# Side-chain swaps in a minibinder against bacterial DNA topoisomerase

The target is a bacterial DNA topoisomerase (ATP-hydrolyzing), possibly a single domain of it.

Target sequence: MKSFPPRSIPDVRDGLTREERVVLWMLGTLERERGGRNVPTAMLYGRVVEHIDISVPELQRILARFIGPQG

Starting binder sequence: PPRPTVSKERLAAAIRELKAYFDLAVRKRKLTGQDIAKNEMMISQIDDGHDNGEPKFYLDYVYAINAFIKTLKEKIAAPDNQ

The predicted pose of the binder on its target:
Amino acid sequence: MKSFPPRSIPDVRDGLTREERVVLWMLGTLERERGGRNVPTAMLYGRVVEHIDISVPELQRILARFIGPQG
Amino acid sequence: PPRPTVSKERLAAAIRELKAYFDLAVRKRKLTGQDIAKNEMMISQIDDGHDNGEPKFYLDYVYAINAFIKTLKEKIAAPDNQ
């Protein structure tokens, strides 16, 4: 049986889950598309559910952790 | 790949459908007060996006609406907690 050295896989030492990365990436993308204006939560949610299965309460918990309570 | 475009009329139809399911879930007492407040806030944001927002974001609102409707249908179908 052949063995390979494992490929280096980037560690998630930034502390972000996949869901957190997608949410924060989509928020930044939408902010840029809106010319720096605030992104309504409903708009962000629509963009995010295109890519991941996430509930509204989970999205709001992520936003509260990284942006602060927004609504 | 390029995102599909959504007409203002398609978004309006989706909003009407969302509001119908939301009203039904409220009438059947399937939502907590917190659920009601959250849905009202999100519907208000979507209404504003339809009335005053840029068309390029209509698809984002349609995807949000589809997900909300799915959740509302599940809540409507759930057995009552006796």

All structures and binding effects here are model predictions, and experiments might show something different.

## Trial 1: D60L

D60L is predicted to be highly detrimental to binding relative to the parent sequence, meaning the best design so far, here the starting binder. Binder D60, in helix 3, forms a salt bridge with target R47 while lying near the like-charged E50. Leucine cannot pair with arginine, which may explain why the variant has no reliably modelled binding mode. The swap is dropped.

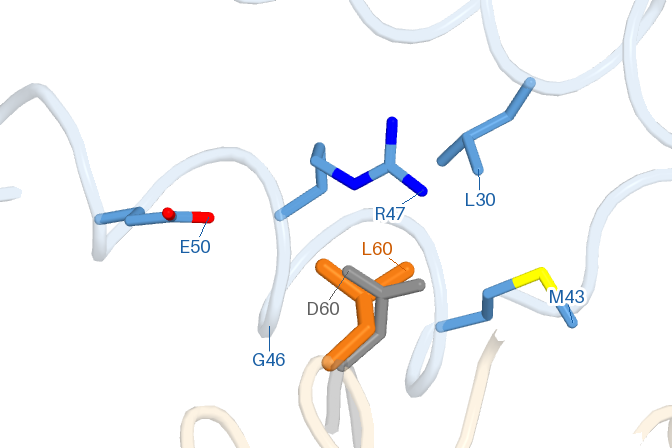
D60L laid onto the parent's pose, with the old side chain gray, the new one orange, and target L30, M43, G46, R47 and E50 blue. Here and below, any dashes link polar atoms that lie close in one sampled model; the text goes by what most predictions agree on, which may be fewer bonds.

## Trial 2: Q45W

For the binder carrying Q45W, predicted association is strongly disfavored. Binder Q45, in helix 2, rests against target P40 and A42 and hydrogen-bonds to the backbone of T41 and A42. The variant cannot be placed with confidence, plausibly because tryptophan is too bulky and cannot reproduce the amide's bonding. Q45 stays.

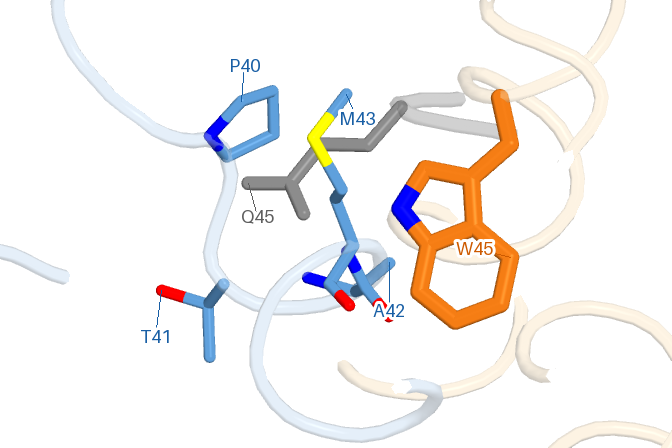
Q45W laid onto the parent's pose, beside target P40, T41, A42 and M43.

## Trial 3: F57D

The F57D variant sharply reduces predicted binding. Binder F57, in helix 3, covers target L30, E33, R34 and M43. Aspartate keeps the M43 contact and forms a salt bridge with R34, but loses L30 and E33, and the binder shifts. The charge pair apparently cannot replace the ring's broad packing, and F57 is retained.

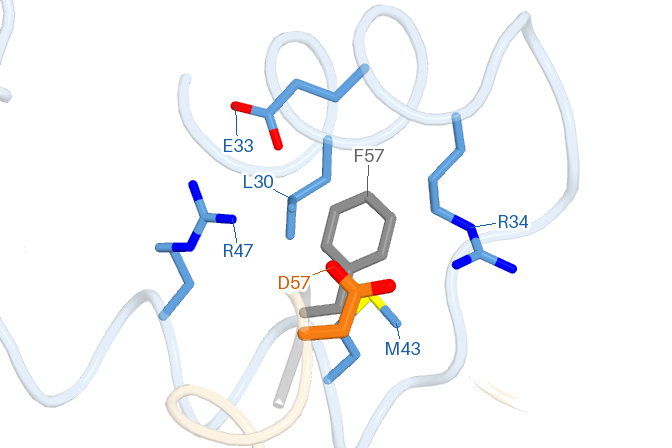
F57D among target L30, E33, R34, M43 and R47.

## Trial 4: A64I

A64I counts as a loss for predicted binding. Binder A64, in helix 3, only grazes target A42, Y45 and G46. Isoleucine presses against A42, Y45 and V56, and binder Y63 gains contact with Y45. However, binder I46 loses target A42, and binder F57 loses target L30 and R34. The larger side chain may wedge the surfaces apart, and it is not kept.

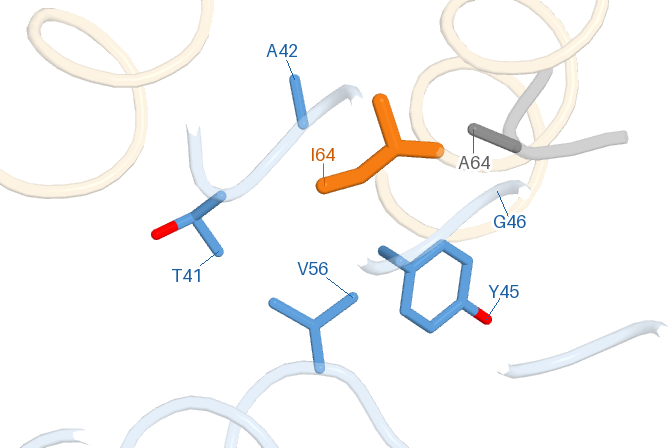
A64I facing target T41, A42, Y45, G46 and V56.

## Trial 5: F57D+Y63S

With F57D+Y63S, the binder is expected to grip the target less well. Binder D57 again pairs with target R34 and touches M43. Also in helix 3, Y63 lies against target G46 and E50, whereas serine reaches only G46. Binder K56 now sits near the like-charged target R34, and binder A67 meets target V49. The penalty is smaller than for F57D alone, suggesting that Y63S partly offsets it. Neither swap is kept.

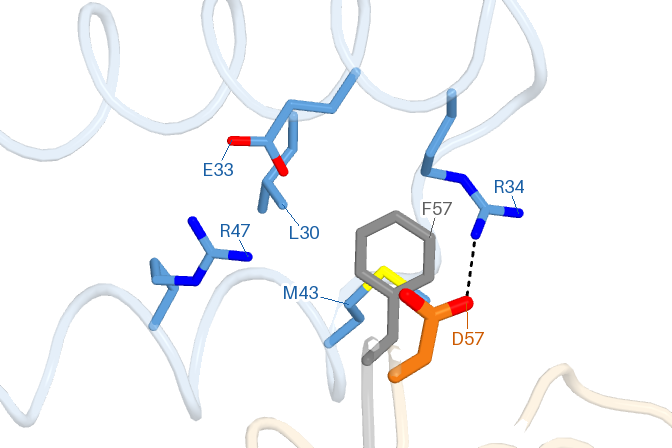
F57D in the double variant, with target L30, E33, R34, M43 and R47.

## Trial 6: R3W

The computed effect of R3W on binding is detrimental. Binder R3, in a loop, forms a salt bridge with target E50 and lies against R47 despite their like charges. Tryptophan makes no lasting contact. A new hydrogen bond from binder Y63 to target E50 and contact between binder A67 and target V49 seem insufficient compensation. R3 stays.

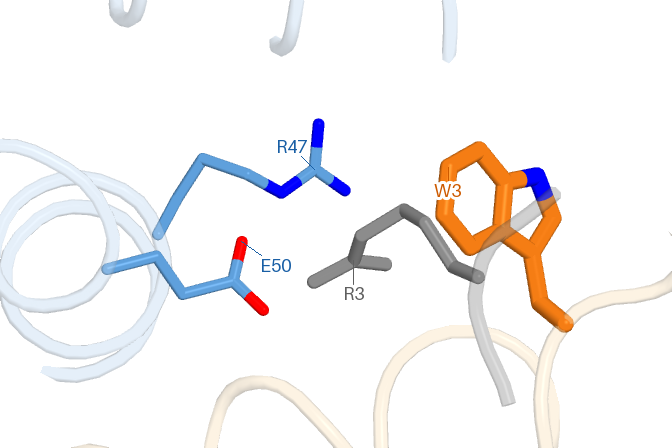
R3W near target R47 and E50.

## Trial 7: F57Q

F57Q is predicted to be highly detrimental to binding. Glutamine replaces the ring that covers the patch around target L30 and M43, and no dependable complex emerges. Since neutral glutamine and charged aspartate both fare badly, the loss of a large nonpolar surface is the likely common cause. The parent sequence is unchanged.

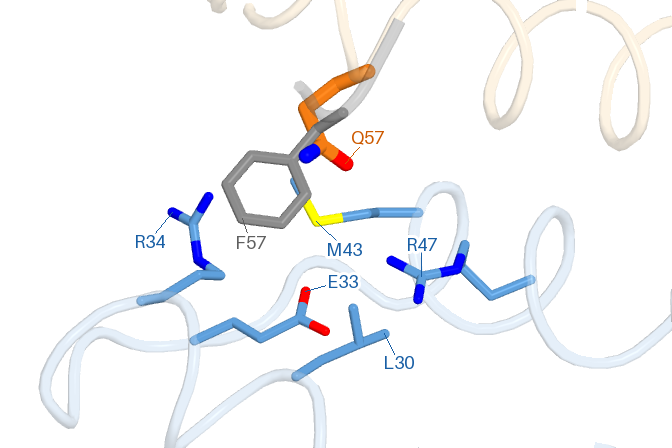
F57Q with target L30, E33, R34, M43 and R47.

## Trial 8: M41F

For the binder carrying M41F, modelled association is on par with the parent sequence. Methionine and phenylalanine at this helix 2 position both touch G71, the last residue of the target chain. Glycine has no side chain to pack against, so the ring probably has little to gain. The swap is not carried forward.

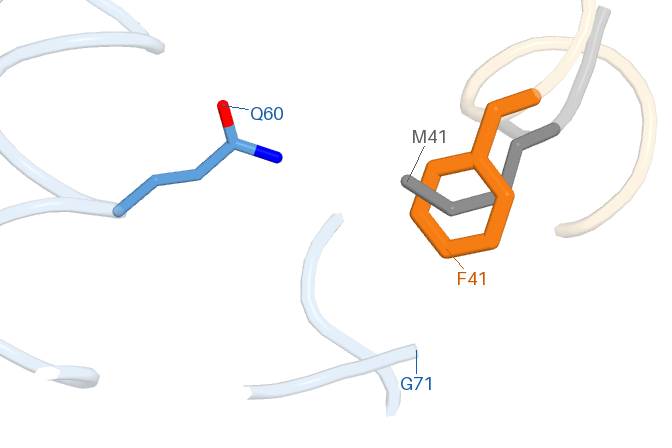
M41F near target Q60 and G71.

## Trial 9: K56L+F68H

The K56L+F68H variant greatly reduces predicted binding. In the parent's helix 3, K56 hydrogen-bonds to the backbone of target E33, and F68 sits against target Y45 and V56. Leucine's side chain cannot donate that bond, and histidine is more polar than phenylalanine. The variant's placement is uncertain, and either swap or both could be responsible. Both are dropped.

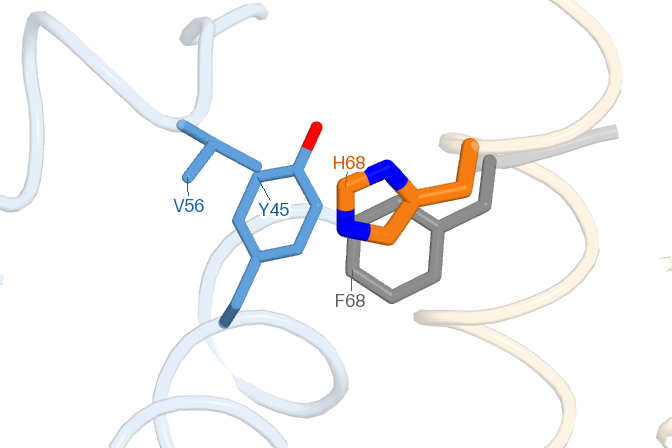
F68H beside target Y45 and V56.

## Trial 10: Y61L

Y61L ranks as a heavy loss for predicted binding. Binder Y61, in helix 3, lies over target A42 and M43, and the leucine variant has no well-defined position on the target. Hydrophobicity alone seems inadequate here, perhaps because leucine lacks tyrosine's reach and flat face. Y61 is retained.

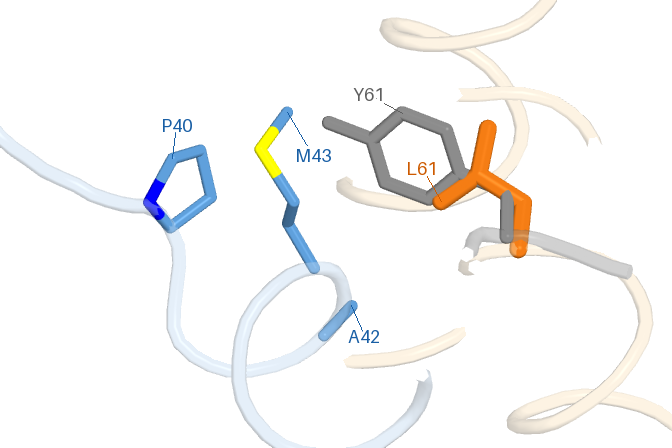
Y61L with target P40, A42 and M43.

## Trial 11: D60F

With D60F, the binder is expected to grip the target far less well. Phenylalanine removes the charge that pairs with target R47, and no trustworthy binding mode results. Together with D60L, this suggests that the salt bridge matters more than added nonpolar surface or relief of repulsion from target E50. D60 stays.

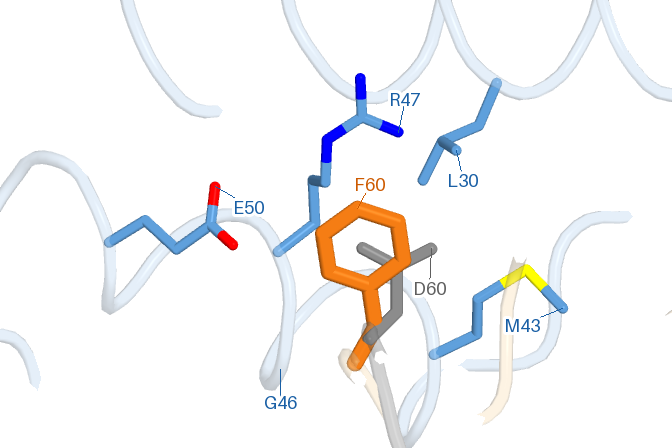
D60F among target L30, M43, G46, R47 and E50.

## Trial 12: M42S+Y61K

The predicted effect of M42S+Y61K on binding is severely detrimental. Binder M42, in helix 2, contacts target T41, A42 and V56, while binder Y61 covers target A42 and M43. Serine removes bulk and lysine brings charge to this largely nonpolar patch. The complex is not reliably modelled, and the effects of the swaps cannot be separated. Neither is kept.

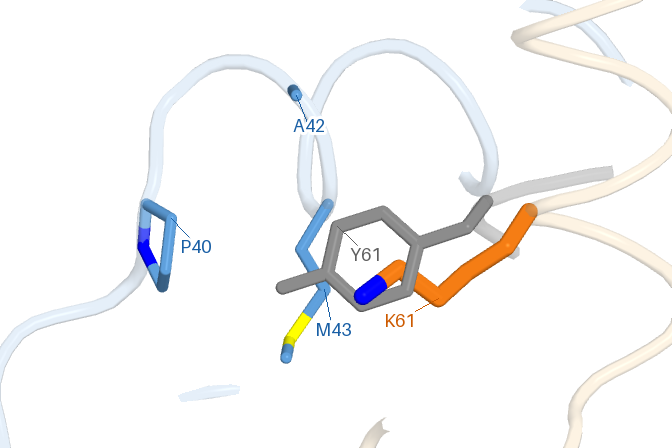
Y61K laid onto the parent's pose, beside target P40, A42 and M43.

## Trial 13: K38A

K38A is predicted to be beneficial for binding. Binder K38, in helix 2, only skims target P57 and Q60, and alanine retains a marginal contact with Q60. These contacts do not explain the gain, although alanine may help by favoring the helix or removing an unpaired charge. K38A enters the parent sequence.

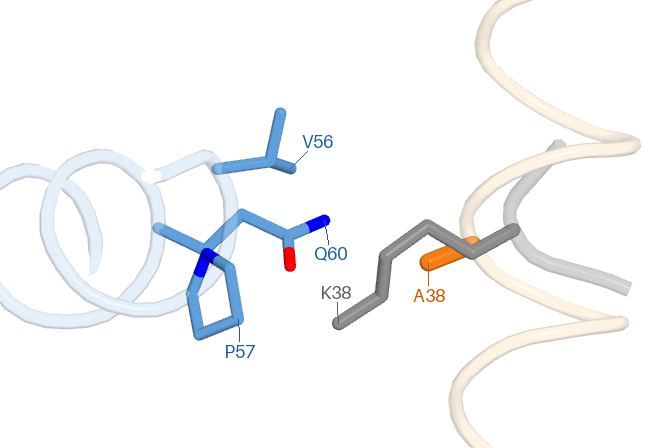
K38A near target V56, P57 and Q60.

## Trial 14: E54D

For the binder carrying E54D, computed association roughly matches that of the new parent sequence. Binder E54, in a loop, forms a salt bridge with target R37, whereas the shorter aspartate holds no persistent contact. That bridge therefore appears to contribute little. The parent keeps E54.

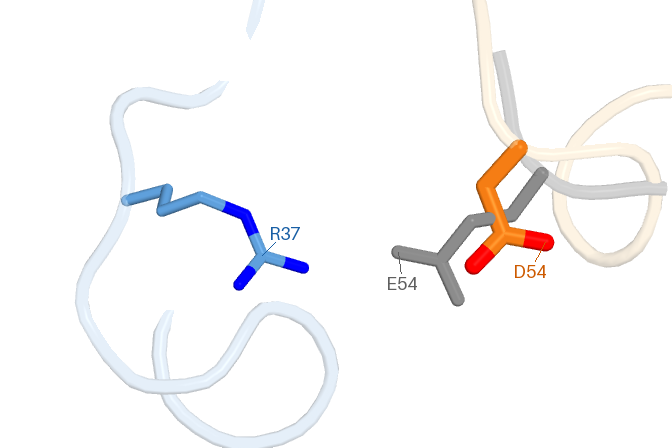
E54D beside target R37.

## Trial 15: Q45L+K56N

The Q45L+K56N variant sharply reduces predicted binding. Binder L45 touches target T41 and A42 but no longer hydrogen-bonds to their backbone, and binder N56 loses the bond to the backbone of target E33. Losing these polar anchors is a plausible cause, though neither swap is tested alone. Both are dropped.

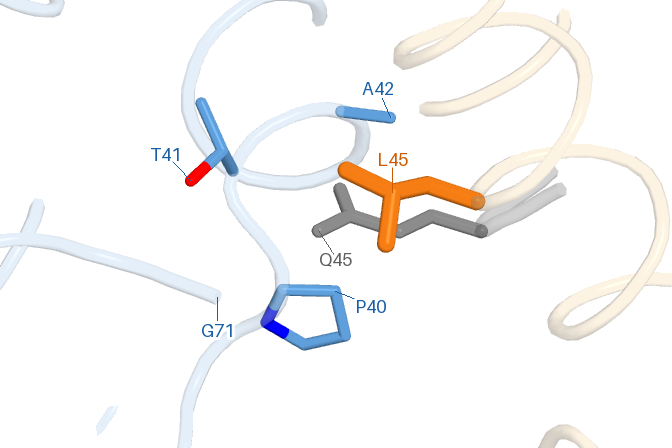
Q45L with target P40, T41, A42 and G71.

## Trial 16: T5I+Y63N

T5I+Y63N counts as a win for predicted binding. Binder position 5, in a loop, has no stable target contact before or after. At position 63, asparagine keeps the contact with target G46 and hydrogen-bonds to E50, against which tyrosine only rests. Binder D60 also gains contact with target M43. The contacts point toward Y63N, but an indirect contribution from T5I cannot be excluded. Both join K38A in the parent sequence.

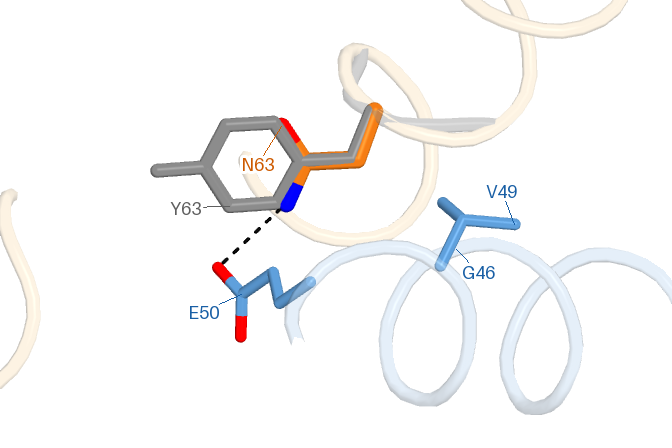
Y63N facing target G46, V49 and E50.

## Trial 17: A64L

With A64L, the binder is expected to hold the target less firmly. Leucine makes fuller contact than alanine with target A42 and Y45, but binder M42, I46 and A67 lose target Y45, A42 and V49, respectively. As with isoleucine, local bulk seems to cost packing elsewhere. A64 stays.

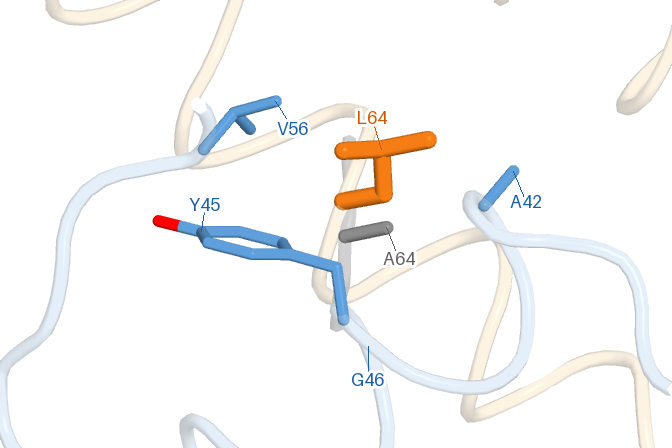
A64L facing target A42, Y45, G46 and V56.

## Trial 18: F68L

The computed effect of F68L on binding is favorable. Binder F68 contacts target Y45 and V56, while leucine keeps only Y45. The contacts alone do not account for the improvement, although a smaller nonpolar side chain may let helix 3 settle more comfortably. F68L is added to the parent sequence.

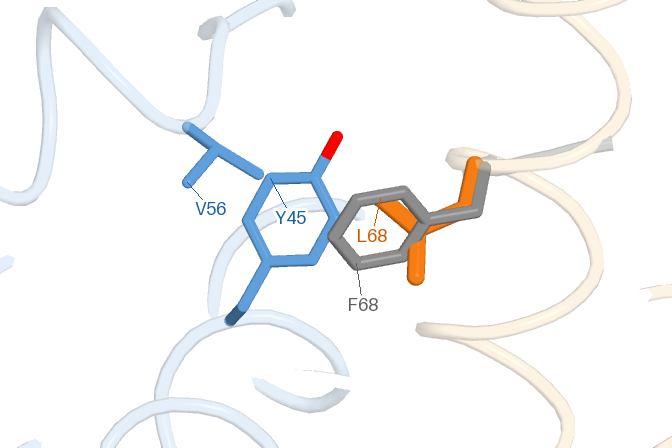
F68L beside target Y45 and V56.

## Trial 19: A64V

A64V is predicted to be detrimental to binding. Valine presses on target A42 and Y45, and binder N63 gains a hydrogen bond to the backbone of target G46. Meanwhile, binder I46, F57 and A67 lose target A42, L30 and V49, respectively. Even this modest enlargement appears to crowd the interface, and it is not kept.

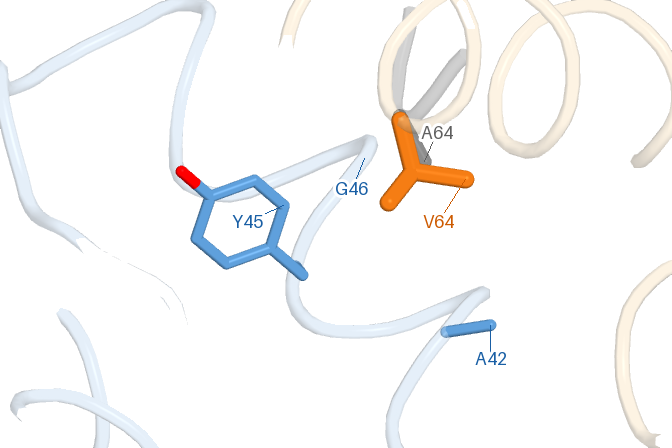
A64V facing target A42, Y45 and G46.

## Final design and predicted preferences

The best design carries T5I+K38A+Y63N+F68L and is predicted to bind far better than the starting binder, with a confidently modelled interface.

Final binder sequence: PPRPIVSKERLAAAIRELKAYFDLAVRKRKLTGQDIAANEMMISQIDDGHDNGEPKFYLDYVNAINALIKTLKEKIAAPDNQ

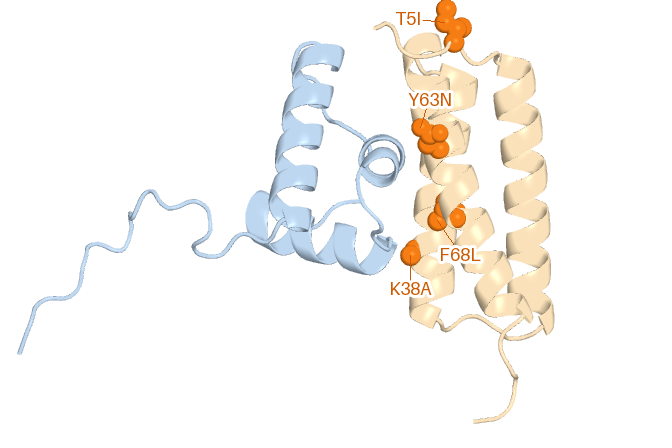
The whole final complex, with the target pale blue, the binder pale orange and the side chains that differ from the start as orange spheres.

The predictions favor a binder whose helices 2 and 3 cover the surface around target A42, M43 and Y45. They prefer aromatic rings at binder positions 57 and 61, an acidic residue at 60 facing target R47, glutamine at 45 bonding to the target backbone, and arginine at 3 pairing with target E50. Smaller side chains are favored at binder position 38, where alanine beats lysine, and at 68, where leucine beats phenylalanine. Support for binder M42, K56, I5 and a small polar residue at 63 comes only from paired swaps, while positions 41 and 54 tolerate the conservative changes tried.

The predictions disfavor trading the polar anchors at binder positions 3, 45 and 60 for hydrophobic bulk, or removing the rings at 57 and 61. They also disfavor enlarging binder A64, where each larger side chain tried gains local contact at the expense of the surrounding interface.